Editing a nanobody against Pseudoalteromonas gp17

The target is tail completion protein gp17 from Pseudoalteromonas: MINTAVTQILYQLSDEVYEREVPSNAILPALCYRPVTDRPNETLDLTGYREARYQISAVATNSTEAAALAKQLRNHLKHLAGAFEGINISLIKEENTTPDFSGDPNVYRSIIDFTFYYGEQP

The starting nanobody, numbered sequentially, is the first reference: QVQLQQSGGGLVQAGGSLRLSCAASGRTDGYPTMGWFRQAPGKEREFVGGINWLLGTTTYADSVRGRFTISRDDAKATVYLQMNSLKPEDTAVYYCATGRRFRISDDEEKYDIWGQGTQVTVSS

Backbone model:
Amino acid sequence: MINTAVTQILYQLSDEVYEREVPSNAILPALCYRPVTDRPNETLDLTGYREARYQISAVATNSTEAAALAKQLRNHLKHLAGAFEGINISLIKEENTTPDFSGDPNVYRSIIDFTFYYGEQP
Amino acid sequence: QVQLQQSGGGLVQAGGSLRLSCAASGRTDGYPTMGWFRQAPGKEREFVGGINWLLGTTTYADSVRGRFTISRDDAKATVYLQMNSLKPEDTAVYYCATGRRFRISDDEEKYDIWGQGTQVTVSS
Repeated sequence: MINTAVTQILYQLSDEVYEREVPSNAILPALCYRPVTDRPNETLDLTGYREARYQISAVATNSTEAAALAKQLRNHLKHLAGAFEGINISLIKEENTTPDFSGDPNVYRSIIDFTFYYGEQP
Repeated sequence: QVQLQQSGGGLVQAGGSLRLSCAASGRTDGYPTMGWFRQAPGKEREFVGGINWLLGTTTYADSVRGRFTISRDDAKATVYLQMNSLKPEDTAVYYCATGRRFRISDDEEKYDIWGQGTQVTVSS
């Protein structure tokens, strides 16, 4: 449900979008997303309003490209709201960035957590 | 909310040069790629070249490689198409376009916002 909306949103940026991990044969650069939590909003318990936290990674063969794709991701999401796959997204909040140092000299990740505030369309 | 204003163009003799400009205004963040397309009378629109604003990388269609150069001025939010060694077959309306995709694409459907078009006529 929200996962499908997140996928649709990320496909606006790239043909290479993966859940949880990027396959070894994937074409880079790519976006990878991982659901972290999905919970009801405790303040709006009668509205069906929810908060879904996702970790989204920009994955590339060099650090400059990973950072540039992550910049695009931030730019795209910071003003995004509306209906996606039957889901009404009211706000997307950037929570934090996680530095990537995986030790793999051929793969670079820029990792950002986002919270999607959403409800179902009536 | 993003608008593209094109300038330049006109009539030039074969072998000559011309520079097109495409100025972006409004909320341009989130639009990392700009493509140039052209359409000759009676033909389908074709990709000329593009630039990724965040990386500064460029790509070109084979028909213009080595003759056309794309550059940018970040302070003016403007992309330029420098066209050298022009041929009569370069005669077309040239369009700039921008989109949310990170990778430069030769597919016009990947671009959301289009400039108004600029006529380039190359006489022999």

All structures and outcomes here are computed predictions, not experimental measurements.

Trial 1. The binder's L54, in CDR2, packs against the target's helical residues A68, K71 and Q72. Is predicted binding lower or higher after L54E?

Result: Lower. The glutamate forms a salt bridge with target K71 but leaves A68 and Q72. The charge pair apparently cannot replace leucine's broader nonpolar contact.

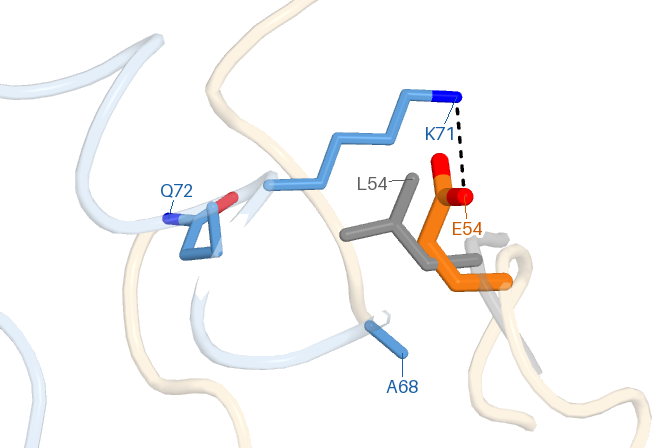
L54E beside target A68, K71 and Q72, with the old side chain gray, the new one orange and target residues blue. Dashes in these pictures mark polar contacts in a single prediction; the text follows the consensus of the predictions, so the two can differ.

Trial 2. Binder D29 (CDR1) touches target N75 and pairs with K78, L55 (CDR2) rests on target T64, E65 and A68, and R100 (CDR3) hydrogen-bonds to target Q72 and H76. Indicate whether combining D29E, L55I and R100K raises, lowers or preserves predicted binding.

Result: Lowers it greatly. The links to target K78 and H76 break, although packing on H76 survives. Binder I55 only grazes its patch, and L54 slips off target K71 and Q72. Loosened CDR2 packing is a plausible cause, but no edit is isolated.

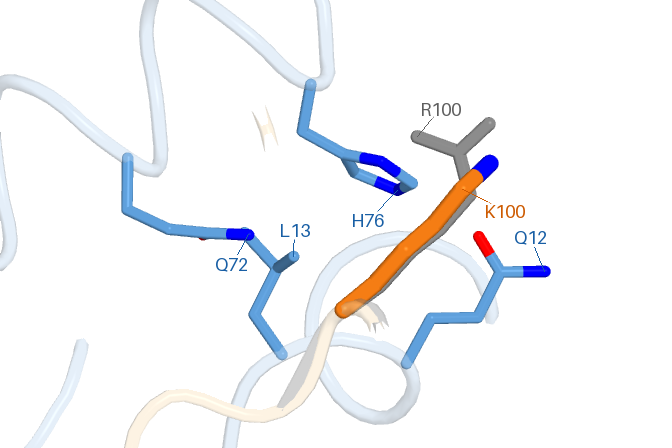
R100K near target Q12, L13, Q72 and H76.

Trial 3. Binder P32 (CDR1) and L54 both touch target Q72, while R101 (CDR3) engages target Y11, L13 and D15. Could you tell me whether P32L, L54Y and R101N together improve predicted affinity?

Result: No, it drops sharply. No reliable binding arrangement emerges, so contacts cannot explain the loss. Crowding by the larger side chains and removal of the positive charge are both possible causes.

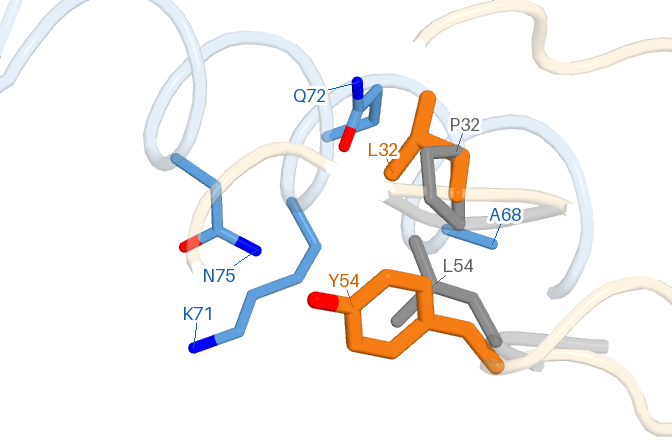
L54Y and P32L, overlaid on the reference pose, near target A68, K71, Q72 and N75.

Trial 4. Binder F102, in CDR3, nestles among target P29, E65, A68 and L69, with its backbone hydrogen-bonded to that of target L13. Could F102Y cost the binder some of its predicted grip?

Result: Yes, the grip loosens greatly, and the binder's placement becomes uncertain. Tyrosine adds only a hydroxyl, suggesting that this largely nonpolar pocket lacks the room or a partner for it.

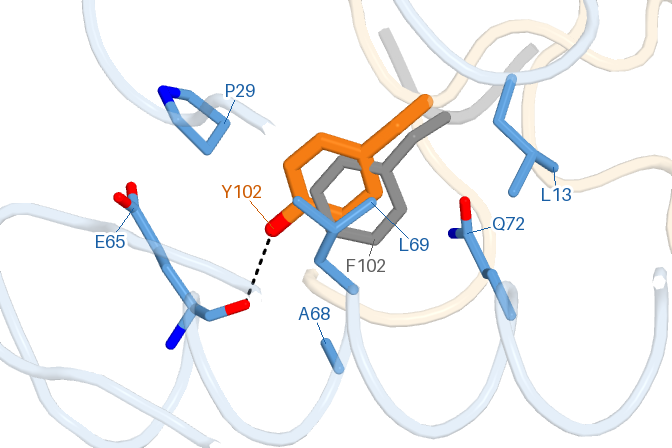
F102Y among target L13, P29, E65, A68, L69 and Q72.

Trial 5. Binder D29 pairs with target K78, P32 leans on target Q72, and R100 bonds to target Q72 and H76. Does predicted binding get worse or better with D29N, P32G and R100T?

Result: Most likely neither, so the reference stays. CDR1 sheds much of its contact, including binder R27's hold on target H79. Meanwhile binder T100 bonds to the target's Q12 backbone and F102 reaches target Q72. These CDR3 gains may offset the losses.

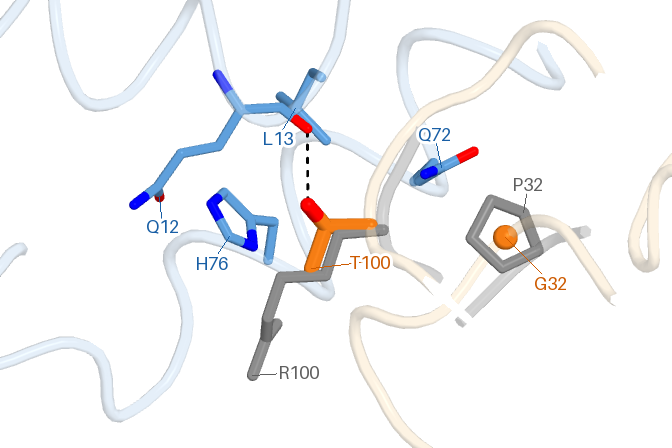
R100T and P32G near target Q12, L13, Q72 and H76.

Trial 6. In CDR1, binder D29 meets target N75 and K78, the G30 backbone bonds to target Q72, and P32 packs there too. Tell me whether the D29E, G30A and P32V variant gains or loses predicted affinity.

Result: It gains affinity and becomes the reference. A30 keeps the backbone bond and adds packing on target H76, V32 still touches target Q72, and binder R101 picks up a bond to the target's Q12 backbone. The salt bridge to target K78 goes, as do the hydrogen bonds to H76 and H79. Alanine's added methyl may help, though credit belongs to the set.

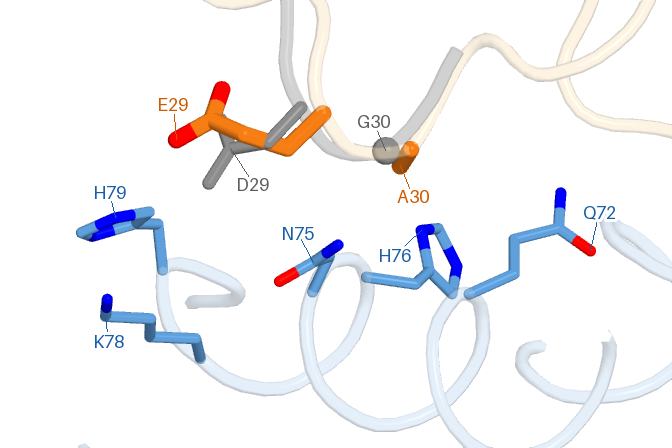
D29E and G30A near target Q72, N75, H76, K78 and H79.

Trial 7. Binder R27 (CDR1) lies against target H79, L54 covers target A68, K71 and Q72, and F102 fills the pocket by target L69. Is predicted binding lower or higher after R27G, L54I and F102Y?

Result: Much lower, with no dependable pose. F102Y was very damaging alone and could account for this, leaving the other edits unjudged.

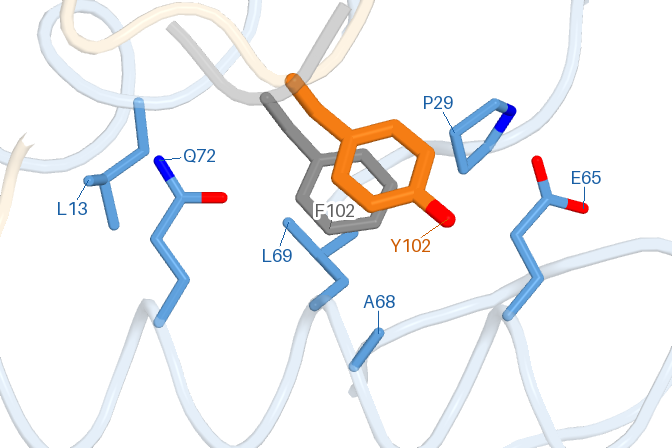
F102Y beside target L13, P29, E65, A68, L69 and Q72.

Trial 8. Binder R101 bonds to the target's Y11 and Q12 backbone, packs on L13 and forms a salt bridge with D15. Does R101K raise, lower or preserve predicted binding?

Result: Raises it, and K101 joins the reference. Lysine keeps the links to target Y11 and D15 but gives up Q12 and L13. The contacts do not explain the gain, though a smaller charged tip may sit more comfortably here.

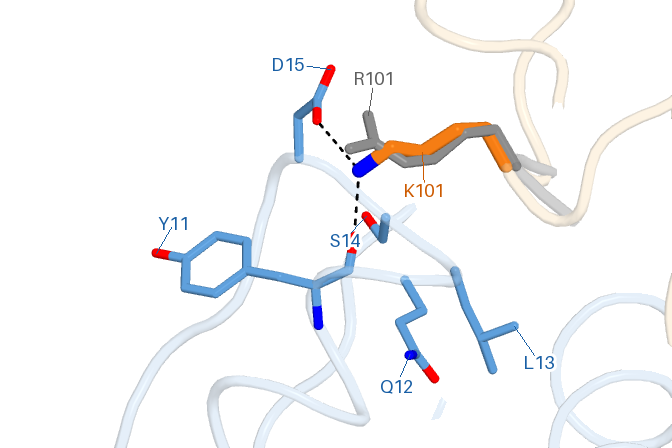
R101K beside target Y11, Q12, L13, S14 and D15.

Trial 9. Binder D112, in CDR3, has no lasting contact with the target. I would be obliged to know whether D112L improves predicted affinity.

Result: No, affinity is about steady, and the edit is not kept. Leucine also stays clear of the target, which probably explains the indifference.

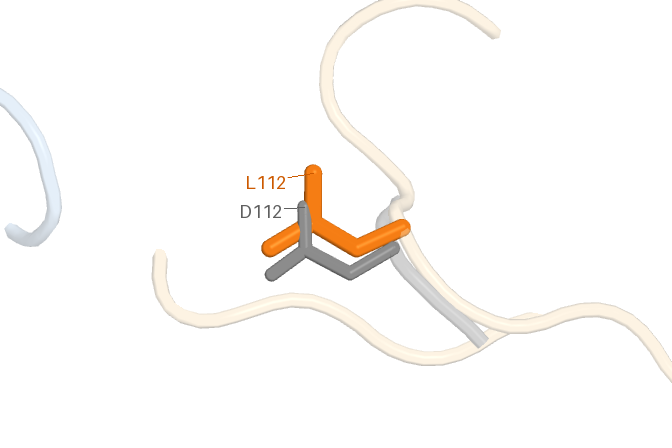
D112L, with no target residue close enough to be drawn.

Trial 10. Binder V32 touches target Q72, R100 meets target Q72 and H76, and F102 occupies its pocket. Could V32L, R100P and F102A weaken the predicted grip?

Result: Yes, severely, and no credible complex is found. Alanine would leave the pocket mostly empty, and proline could distort the backbone bond to target Q72, but the effects cannot be separated.

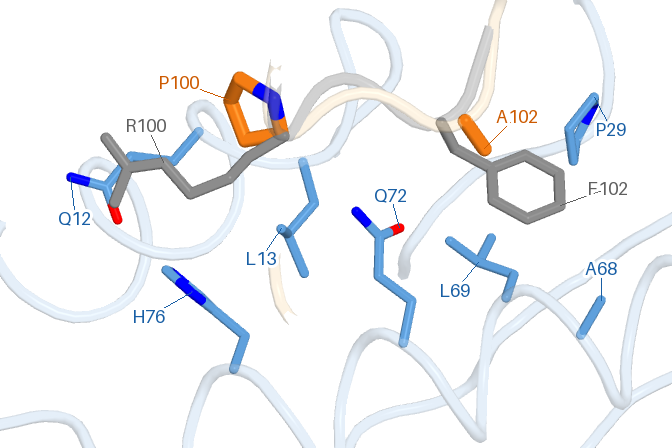
F102A and R100P, overlaid on the reference pose, near target P29, A68, L69, Q72 and H76.

Trial 11. Binder L54 packs on target A68, K71 and Q72, R100 on H76, and F102 on P29, E65, A68 and L69. Can you tell me, please, whether predicted binding gets worse or better with L54M, R100K and F102D?

Result: Far worse, most likely, with the pose unresolved. Aspartate would put a negative charge in a greasy pocket beside target E65, making it the leading suspect among the three.

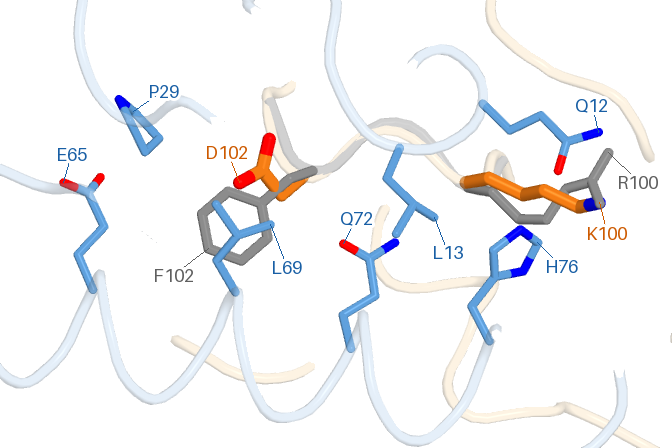
F102D and R100K, overlaid on the reference pose, near target P29, E65, L69, Q72 and H76.

Trial 12. Binder L55 covers target T64, E65 and A68, R100 packs on target H76, and K101 pairs with target D15. Does the L55T, R100S and K101Y variant gain or lose predicted affinity?

Result: It loses a great deal. T55 merely brushes target A68, and binder S100 and A30 are both off target H76. Y101 packs along target L13 to D15 and hydrogen-bonds to D15, but cannot form the salt bridge. New hydrogen bonds here and elsewhere seem not to repay the lost packing and charge.

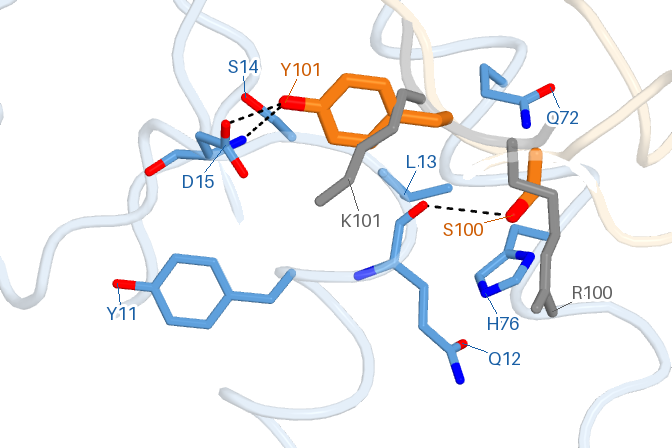
K101Y and R100S near target Y11, L13, D15, Q72 and H76.

Trial 13. Binder M34 (CDR1) and D112 make no steady target contact, while R100 packs on target H76 and bonds to Q72 through its backbone. Is predicted binding lower or higher after M34V, R100L and D112L?

Result: Higher, and all three edits enter the reference. L100 keeps the backbone bond and packs on both target Q12 and H76, while V34 and L112 stay out of contact. Since D112L alone changed little, nonpolar packing at 100 is the likeliest explanation, although M34V could act indirectly.

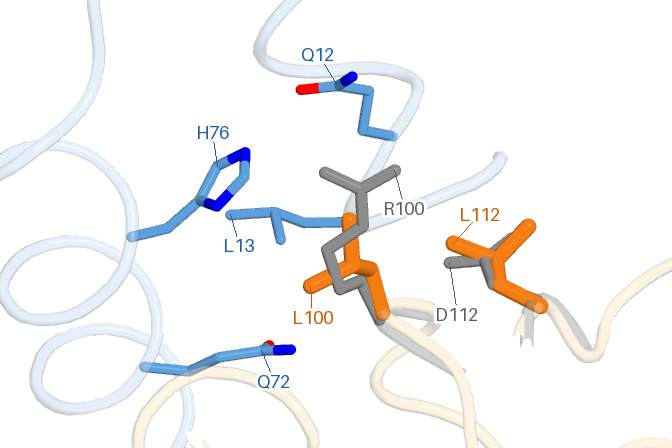
R100L and D112L, with target Q12, L13, Q72 and H76.

Trial 14. Binder L55 sits on the target helix at T64, E65 and A68. Indicate whether L55R raises, lowers or preserves predicted binding.

Result: Lowers it drastically, leaving no trustworthy pose. Although target E65 offers an opposite charge, this patch seems to favor leucine's shape, as the poor contact of isoleucine and threonine also suggests.

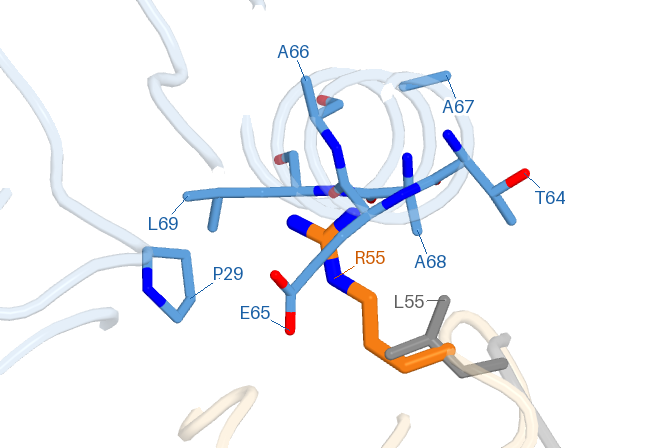
L55R, overlaid on the reference pose, near target P29, T64, E65, A68 and L69.

Trial 15. Binder V32 packs against target Q72. Would you tell me whether V32T improves predicted affinity?

Result: No, affinity drops. Threonine keeps the packing and adds a hydrogen bond to target Q72, while binder E29 and A30 gain contacts with target N75. These contacts do not explain the decline; perhaps the hydroxyl costs more to pull from water than its bond returns.

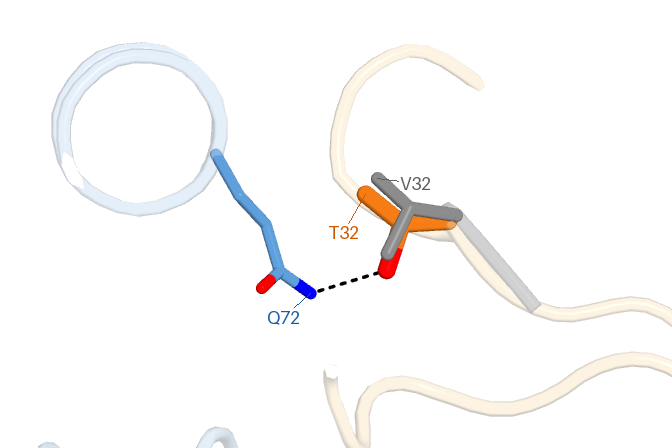
V32T beside target Q72.

Trial 16. Binder L54 rests on target A68, K71 and Q72, L100 spans target Q12 and H76, and R103 (CDR3) touches target P29. Could L54V, L100S and R103W cost the binder some predicted grip?

Result: Yes, much of it, and the binder has no convincing placement. Shortening both leucines may strip away packing, and tryptophan may be too bulky, but the blame cannot be assigned.

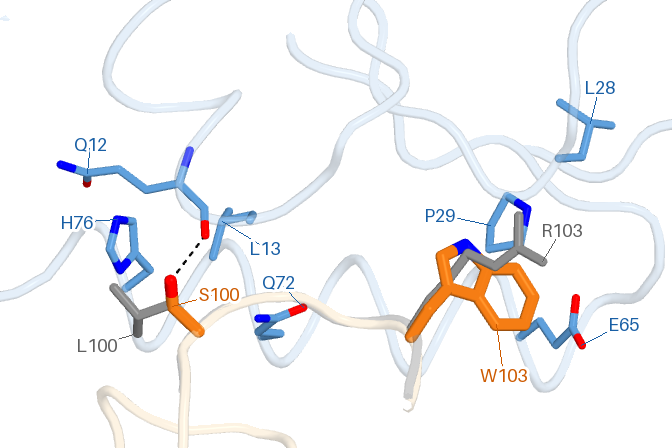
L100S and R103W, overlaid on the reference pose, near target Q12, L28, P29, Q72 and H76.

The best design comes from trial 13 and carries D29E, G30A, P32V, M34V, R100L, R101K and D112L. It has a confidently modelled interface and is predicted to bind far better than the start.

Its sequence is: QVQLQQSGGGLVQAGGSLRLSCAASGRTEAYVTVGWFRQAPGKEREFVGGINWLLGTTTYADSVRGRFTISRDDAKATVYLQMNSLKPEDTAVYYCATGLKFRISDDEEKYLIWGQGTQVTVSS

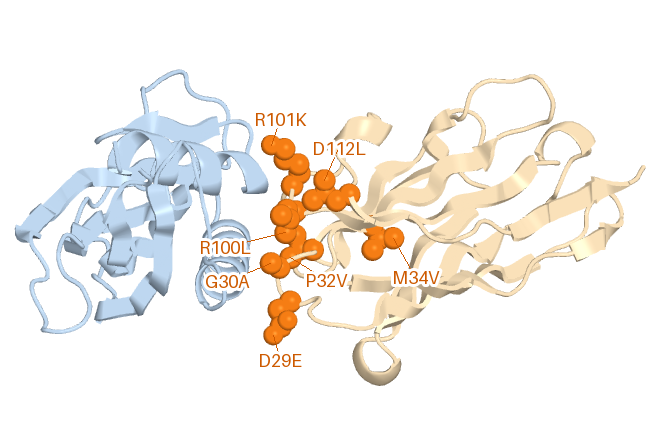
The final complex, with the target pale blue, the binder pale orange and side chains that differ from the start as orange spheres.

The predictions favor a binder that packs closely along the target helix from T64 to H76. Phenylalanine at binder 102 fills the pocket by target P29, A68 and L69, and leucines at binder 54 and 55 cover the neighboring helix surface. Leucine at binder 100 appears to suit the space between target Q12 and H76, with small nonpolar residues at binder 30 and 32 beside target H76 and Q72.

The favored polar links are backbone hydrogen bonds from binder 30 and 100 to target Q72 and from binder 102 to target L13, plus positive charge facing target D15, supplied by binder K101 and K110. The salt bridge to target K78 appears dispensable. The predictions argue against replacing F102, putting charge at binder 54 or 55, or making 32 polar merely to gain a hydrogen bond.